A tyrosine on a helix of the target, a DNA-binding transcriptional regulator of the MarR family, offers a binder both an aromatic ring to pack against and a hydroxyl to hydrogen-bond with. Around it lies a mostly helical site, which we approach with a three-helix minibinder of 79 residues. All structures and binding outcomes here are computed predictions, not laboratory measurements.

The target sequence: MGGIRVGVATSPRVAERVGLHGLAAAEAAGLNPSEWYALSLLALEGALTSGELSTRTGLTTGATTRLIDRLERAGYVRRAADPADRRKVVVEQVPEALAEIQRIVTPARRHIAEVLAQYPAEQQEILFDYFARAAPAYREASEEIRRTIKRRRGR

The starting binder: MSQEEVRKRIAVAKGMVDNAEELIFSPDAKDPIMKALIGSILGDADLSLALLSQYADEEMEKTIGKLEFLANALSALNQ

Backbone model:
Amino acid sequence: MGGIRVGVATSPRVAERVGLHGLAAAEAAGLNPSEWYALSLLALEGALTSGELSTRTGLTTGATTRLIDRLERAGYVRRAADPADRRKVVVEQVPEALAEIQRIVTPARRHIAEVLAQYPAEQQEILFDYFARAAPAYREASEEIRRTIKRRRGR
Amino acid sequence: MSQEEVRKRIAVAKGMVDNAEELIFSPDAKDPIMKALIGSILGDADLSLALLSQYADEEMEKTIGKLEFLANALSALNQ
């Protein structure tokens, strides 16, 4: 029994809840995971070129073009000229189309918030203390996990 | 809850979401232990943001949007 196991404390119920949120949003939009991720990049970082999307998604240039075409046909993105270089084409999100999807998924978060609001403020403080402590613990855990993976690969 | 406390708590949730983003796009993201950790991080961030959802804050709304996109990316890794 001399081996050391690296364990990660996980909450299966919490992970399942987060997964249901993400699945509902992508399903409501009619998008596969890569398409949803590309849309999230555009929403968070602004307009990107096809090359930047290809790099960030890990898709080939051809797969990226097809992904952009599908998003454009669905009305979620549009192609526009890059203001800094009019020969370049950038892809940008269409905010009006995304608002409909967010309206569909917001009720699930609202239901969870209503449950949490039933706890007195003192009890909610315990949860916030947990989050403040958990955040740095997650960073430390990720570093330990990476070292374990590297050790198993022999490098 | 004071406006300062709200901002600090949103920053904690944002830090967790940013950490999950870094991990999802790392080379180790397909490892089952790493996927479990990412799921735990996103779950705790989501719960924190739900507690804060009664407050109007633009940074919080951006963080929620990123969380939702990352949760879907994690689902793709599980397939």

That tyrosine is the target's Tyr138, and it meets the binder's second helix. Each candidate below makes one or two changes to the binder, starting from the running best, and is judged against it.

We begin with I33E/Q54L, both on helix 2. Binder Ile33 rests on target Ile145, while Gln54 has no lasting partner. The pair is predicted to improve binding and becomes the running best. Glu33 still lies against Ile145, and Leu54 now reaches target Ala113 and Ala117. Covering these small nonpolar residues with leucine is a plausible gain, although neither change is tested alone.

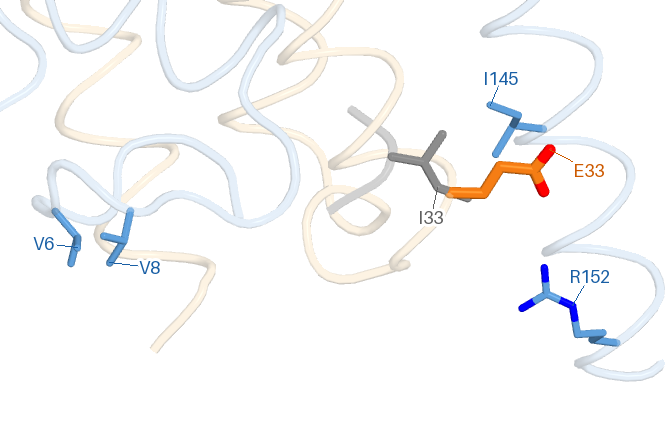
I33E near target Ile145 and Arg152, with the old side chain gray, the new one orange and target residues blue. The close-ups each come from a single predicted structure, whose polar contacts are dashed; some don't hold up in repeat predictions, and the text doesn't count them.

Next comes D46S/A50T, on the same helix. Binder Asp46 hydrogen-bonds to target His21, and Ala50 grazes target Ile112, Ala113 and Leu116. The changes are predicted to be harmless, but bring no advantage and are not kept. In a shifted pose, both new residues bond to His21 and Thr50 meets Ile112, so the histidine apparently accepts neutral partners too.

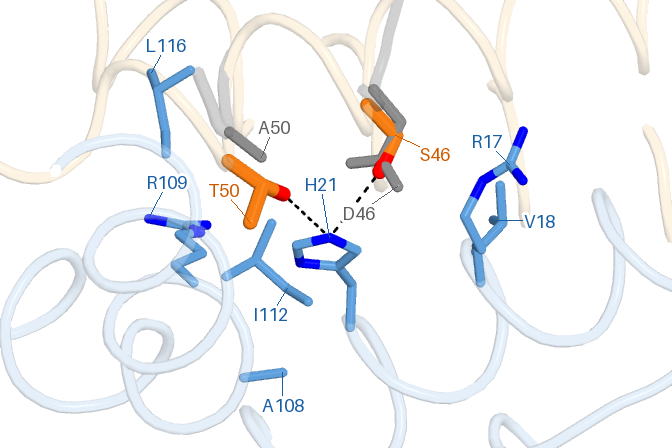
D46S/A50T with target His21, Arg109, Ile112 and Leu116.

I64R alters a helix 3 isoleucine that leans on target Arg109. Predicted binding is about the same, and the running best stands. The binder shifts, and its Arg64 still packs against Arg109 despite their like charges. Perhaps arginine's long hydrocarbon stem substitutes for the isoleucine.

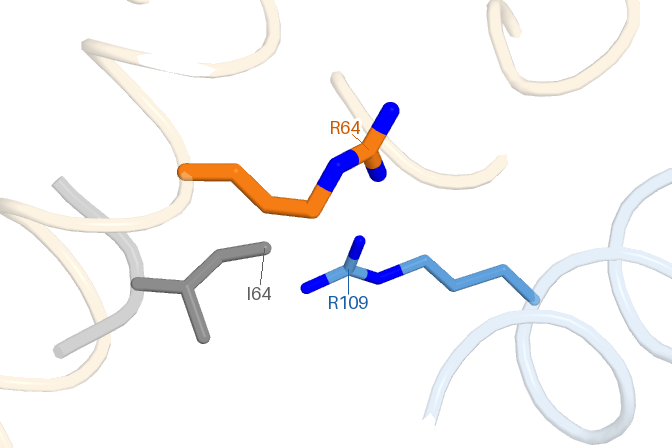
I64R beside target Arg109.

D28Y/A50V pairs a loop change with another at the lightly engaged Ala50. Binder Asp28 touches target Ile149 and forms a salt bridge with target Arg153. This candidate is predicted to bind about equally well and is set aside. The pose moves, with Tyr28 against target Arg146 and Ile149, and Val50 against target Ile112, Ala113 and Leu116. Added packing may offset the lost salt bridge.

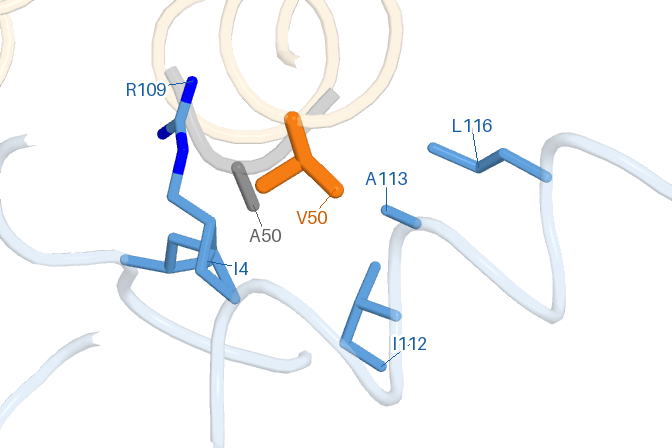
A50V facing target Ile112, Ala113 and Leu116.

Consider M34G/S53G on helix 2, where Met34 contacts target Ile145 and Ser53 contacts target Arg109. The pair is predicted to destabilize the complex greatly and is dropped. Gly34 scarcely reaches Ile145, and Gly53 holds no contact. Glycine has no side chain to pack and tends to loosen helices, so both effects probably contribute.

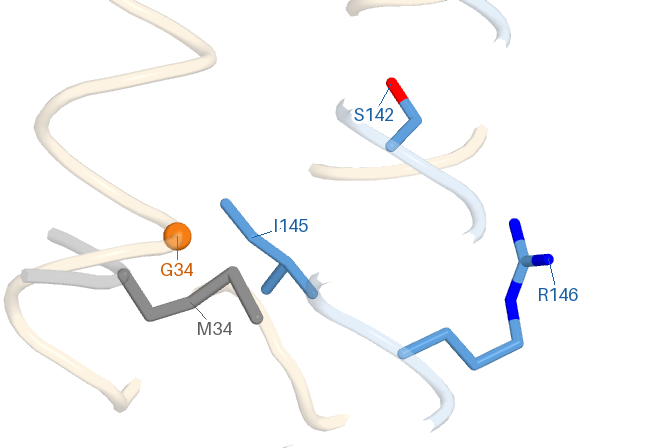
M34G near target Ser142, Ile145 and Arg146.

In D44I/L54F, the original binder Asp44 pairs with target Arg17, hydrogen-bonds to target Tyr130 and Tyr138, and packs among those rings and Phe131. Binder Leu54 covers target Ala113 and Ala117. The candidate is predicted to bind worse and is discarded. Ile44 retains the aromatic packing but cannot make the polar bonds, while Phe54 finds no stable contact. Either loss could be responsible.

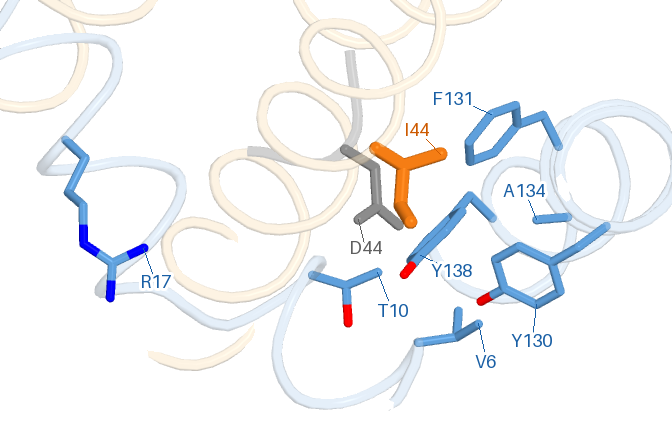
D44I among target Arg17, Tyr130, Phe131 and Tyr138.

R9K/A29G takes us to helix 1 and the loop after it. Binder Arg9 forms a salt bridge with target Glu125 and lies on target Phe128, whereas Ala29 has no regular partner. Together the changes are predicted to stabilize the complex greatly, and both are carried forward. Lys9 keeps the same partners, and Gly29 gains none. The pose shifts, however, bringing binder Glu21 to target Tyr37 and binder Met34 to target Ser142. The local contacts do not explain so large a gain; a more flexible loop might let the binder settle differently.

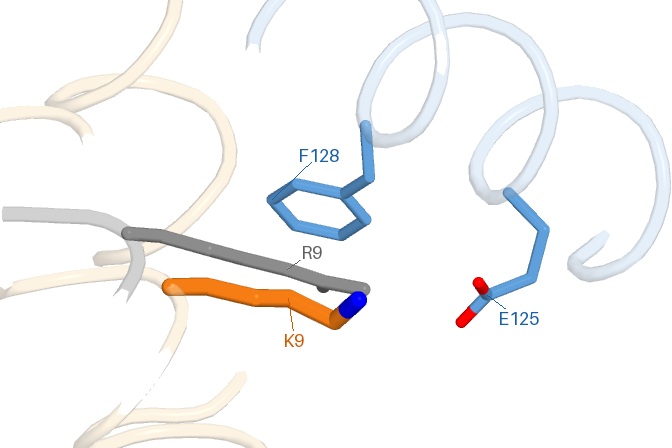
R9K with target Glu125 and Phe128.

L37N replaces a helix 2 leucine nestled against target Tyr138, Ala141, Ser142 and Ile145. It is predicted to be helpful and joins the running best. Asn37 stays on Ile145 and hydrogen-bonds to Ser142, and farther away binder Glu68 gains a bond to target Thr106. Giving the serine hydroxyl a polar partner seems to outweigh the packing surrendered. A largely nonpolar patch can still have room for a well-placed amide.

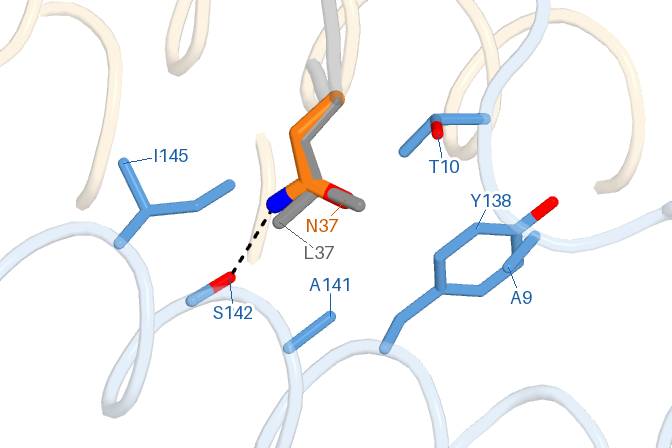
L37N beside target Tyr138, Ala141, Ser142 and Ile145.

With S75E we return to helix 3, where Ser75 touches target Val18 and bonds to the backbone of target Gly22. The predicted effect is neutral, so serine stays. Glu75 keeps only the Val18 contact, which suggests that the backbone bond is dispensable.

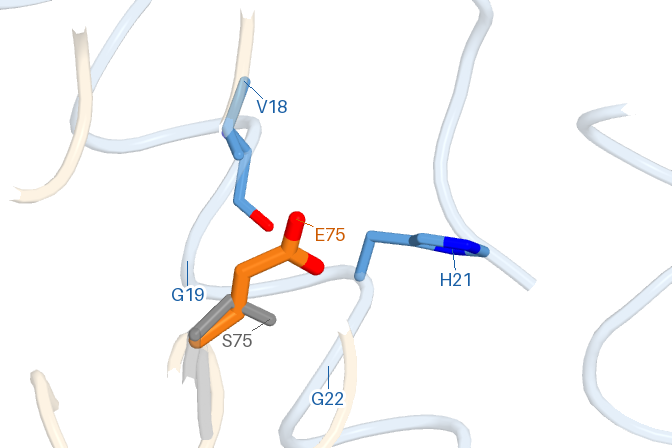
S75E near target Val18 and Gly22.

L42F/L52E changes two leucines of helix 2. Leu42 has no consistent contact in the running best, and Leu52 sits on target Phe128. The pair is predicted to impair binding severely and is rejected. No reliable placement of the binder emerges, so there are no new contacts to read. A charge beside the phenylalanine ring could be costly, or the bulkier Phe42 could disturb the binder's fold.

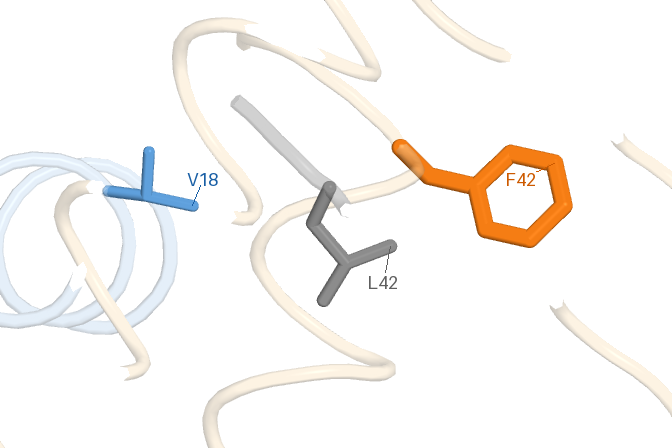
L42F near target Val18, with the variant overlaid on the earlier design's pose.

A73I concerns a helix 3 alanine lying against target Trp36 and Tyr37. The change is predicted to be harmful, and alanine is retained. Ile73 touches the same rings, but contacts rearrange elsewhere: among them, binder Phe69 loses target Leu39, and binder Glu68 loses its bond to target Thr106. The likely reading is that a branched side chain crowds a closely fitting spot.

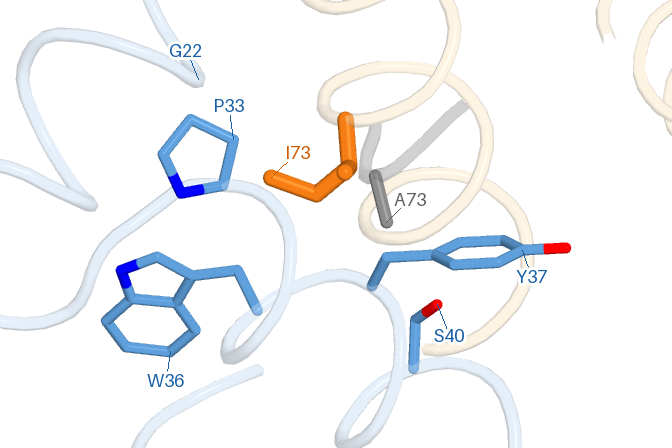
A73I against target Pro33, Trp36 and Tyr37.

E21H/E68N exchanges two binder glutamates. Glu21 bonds to target Tyr37 and pairs with target Arg56; Glu68 touches target Val105, bonds to Thr106 and pairs with Arg109. Binding is predicted to be essentially unchanged, and the glutamates remain. His21 preserves the Tyr37 bond, and Asn68 hydrogen-bonds to Arg109. Neutral polar contacts appear able to stand in for these salt bridges.

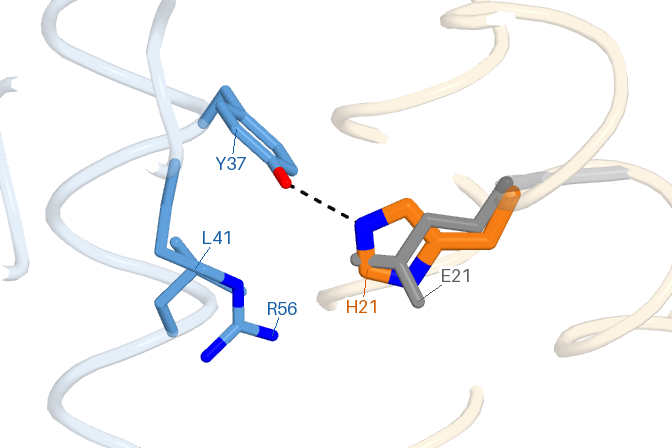
E21H with target Tyr37, Leu41 and Arg56.

Now take L23N/Y55L. Leu23 on helix 1 touches target Ser142, while Tyr55 on helix 2 bonds to target Gln124 and lies against target Phe128. This candidate is predicted to bind far worse and goes no further. Its position on the target is too uncertain to interpret. Losing the tyrosine's ring and hydroxyl may matter, as may putting asparagine, a poor helix former, in place of leucine.

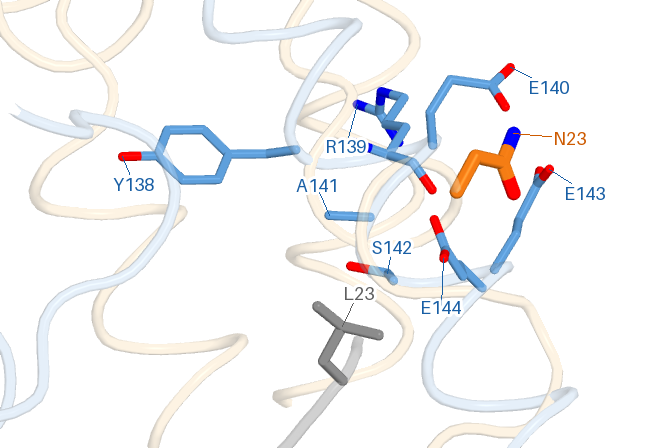
L23N superimposed on the earlier design's pose, near target Tyr138, Arg139 and Ser142.

L47Y/Q79L involves helix 2 and the binder's last residue. Leu47 contacts target Leu116 and Phe131, and Gln79 contacts target Gly19 and Leu23. The pair is predicted to be harmless, with no gain to carry forward. Tyr47 keeps Phe131 and trades Leu116 for target Ile112, while Leu79 adds target Glu16 and Leu20. Extra contact at a chain end may count for little because ends tend to be mobile.

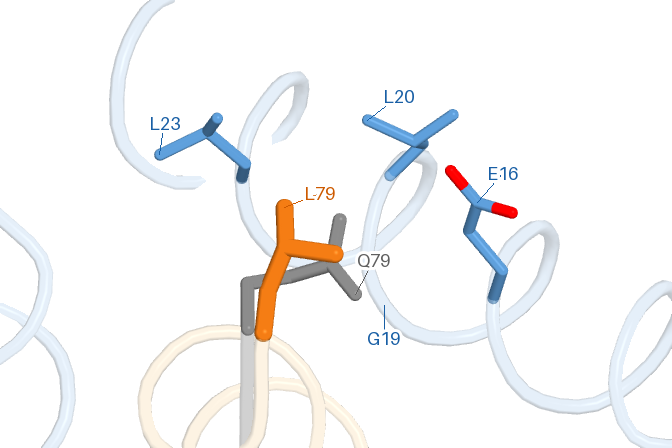
Q79L alongside target Glu16, Gly19, Leu20 and Leu23.

L54R acts alone on the helix 2 leucine that now covers target Ala113, Leu116 and Ala117. It is predicted to destabilize the complex sharply, so leucine stays. The pose shifts, and Arg54 leaves the patch, merely brushing target Gln124. Glutamine and phenylalanine also make no lasting contact from this position, so the patch seems to suit a medium-sized aliphatic side chain.

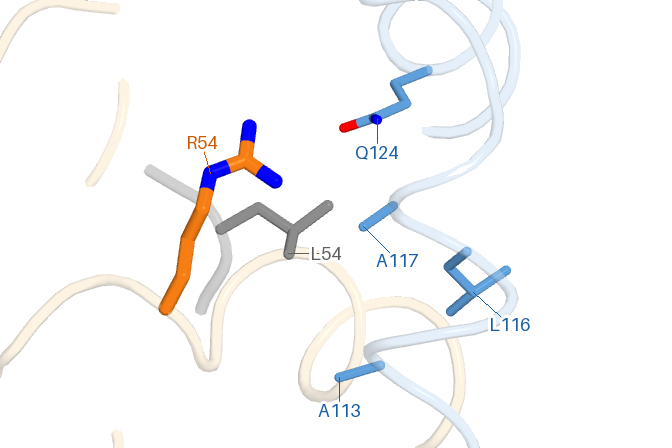
L54R with target Ala113, Leu116, Ala117 and Gln124.

In V12F/G65N, Val12 on helix 1 only skims target Phe131, Ala132 and Ala135, and Gly65 on helix 3 just reaches target Arg109. The complex is predicted to be about as stable as before, and neither change is adopted. Phe12 packs against the alanines and Asn65 bonds to Arg109, but binder Met16 loses Phe131 and Ala135. The gains and losses may cancel.

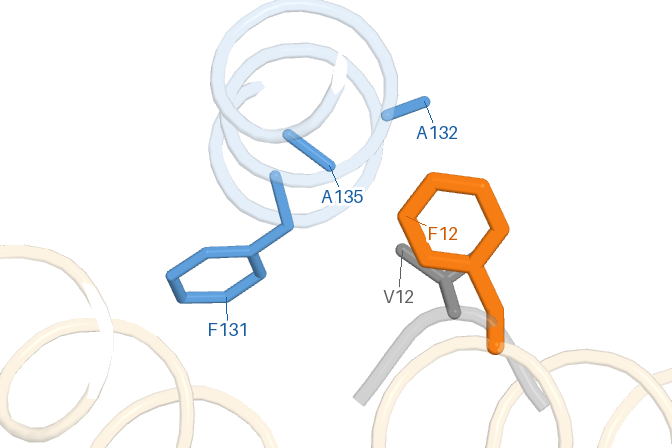
V12F facing target Phe131, Ala132 and Ala135.

F69Y adds a hydroxyl to a helix 3 ring surrounded by target Trp36, Leu39, Ser40, Ala43 and Ile101. It is predicted neither to improve nor to impair binding, and the running best holds. Tyr69 keeps those neighbors and hydrogen-bonds to the target backbone at Trp36 and Ser40. The new bonding may only repay the cost of taking the hydroxyl out of water.

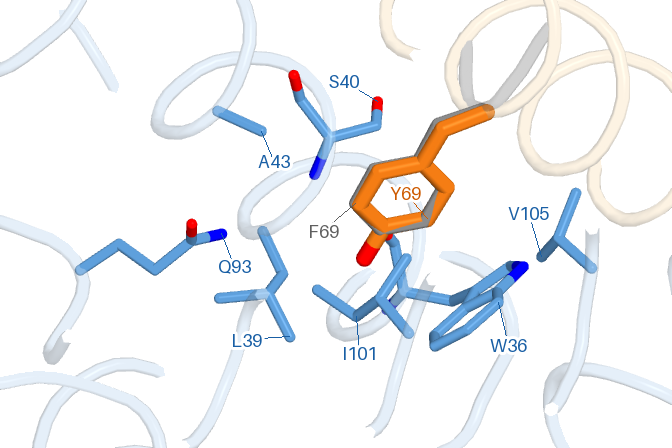
F69Y among target Trp36, Leu39, Ser40, Ala43 and Ile101.

N19H/S75M alters Asn19 on helix 1, which rests on target Arg139, and Ser75, the partner of target Val18 and Gly22. The candidate is predicted to bind much as before and is not retained. His19 adds packing on target Tyr138 and a bond to target Ser142, while Met75 keeps Val18 without the backbone bond. With other contacts both appearing and vanishing, this looks like an even trade.

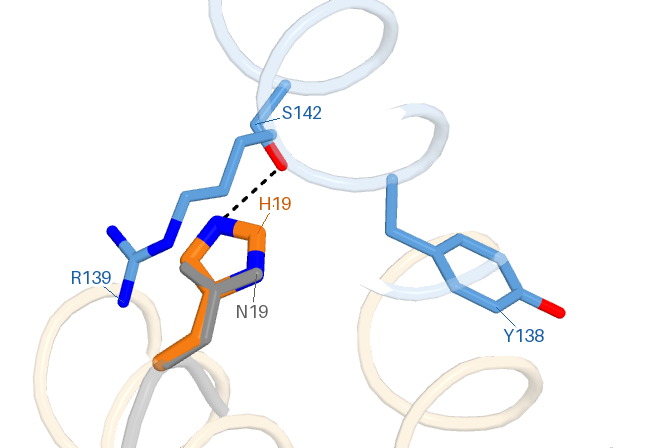
N19H near target Tyr138, Arg139 and Ser142.

The best design overall carries R9K/A29G/I33E/L37N/Q54L. It is predicted to bind far better than the start, with a confidently modelled interface.

Its sequence: MSQEEVRKKIAVAKGMVDNAEELIFSPDGKDPEMKANIGSILGDADLSLALLSLYADEEMEKTIGKLEFLANALSALNQ

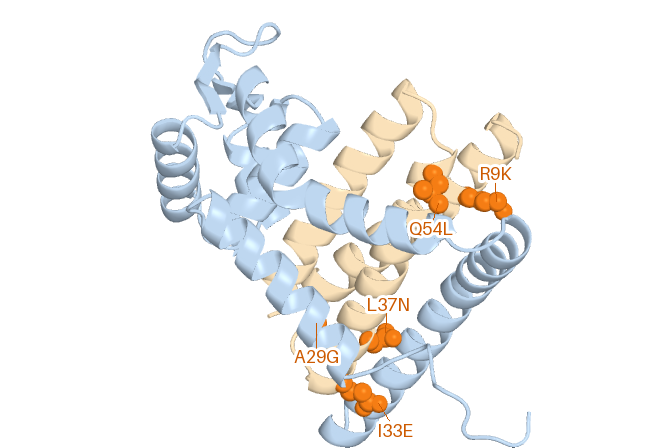
The whole final complex, with the target pale blue, the binder pale orange and the side chains that differ from the start as orange spheres.

What does this target want from a binder? The predictions favor a second helix with a largely nonpolar face: binder Leu47, Leu51, Leu52 and Tyr55 over the surface formed by target Leu116, Phe128 and Phe131, and Leu54 on the patch around target Ala113 and Ala117. Where the target presents hydroxyls, they favor polar partners, with Asn37 at target Ser142 and probably Asp44 at target Tyr130 and Tyr138. The evidence is most direct for binder positions 37 and 54, each of which is changed alone.

On helix 3, the favored arrangement is a small residue at position 73 against target Trp36 and Tyr37, with either phenylalanine or tyrosine at 69. Binder Lys9 and Gly29 are favored as a pair. Acidic residues at binder positions 28, 31 and 33 face target Arg152 and Arg153, though position 28 tolerates the replacement tried, as do 21, 64, 68 and 75.

The predictions argue against arginine at binder position 54 and branched bulk at 73. Less certainly, since the changes come in pairs, they also argue against glycines in helix 2, a charge beside target Phe128, and giving up the hydrogen bonds of binder Asp44 or Tyr55. They favor matching each side chain's size and polarity to its patch over simply adding contacts.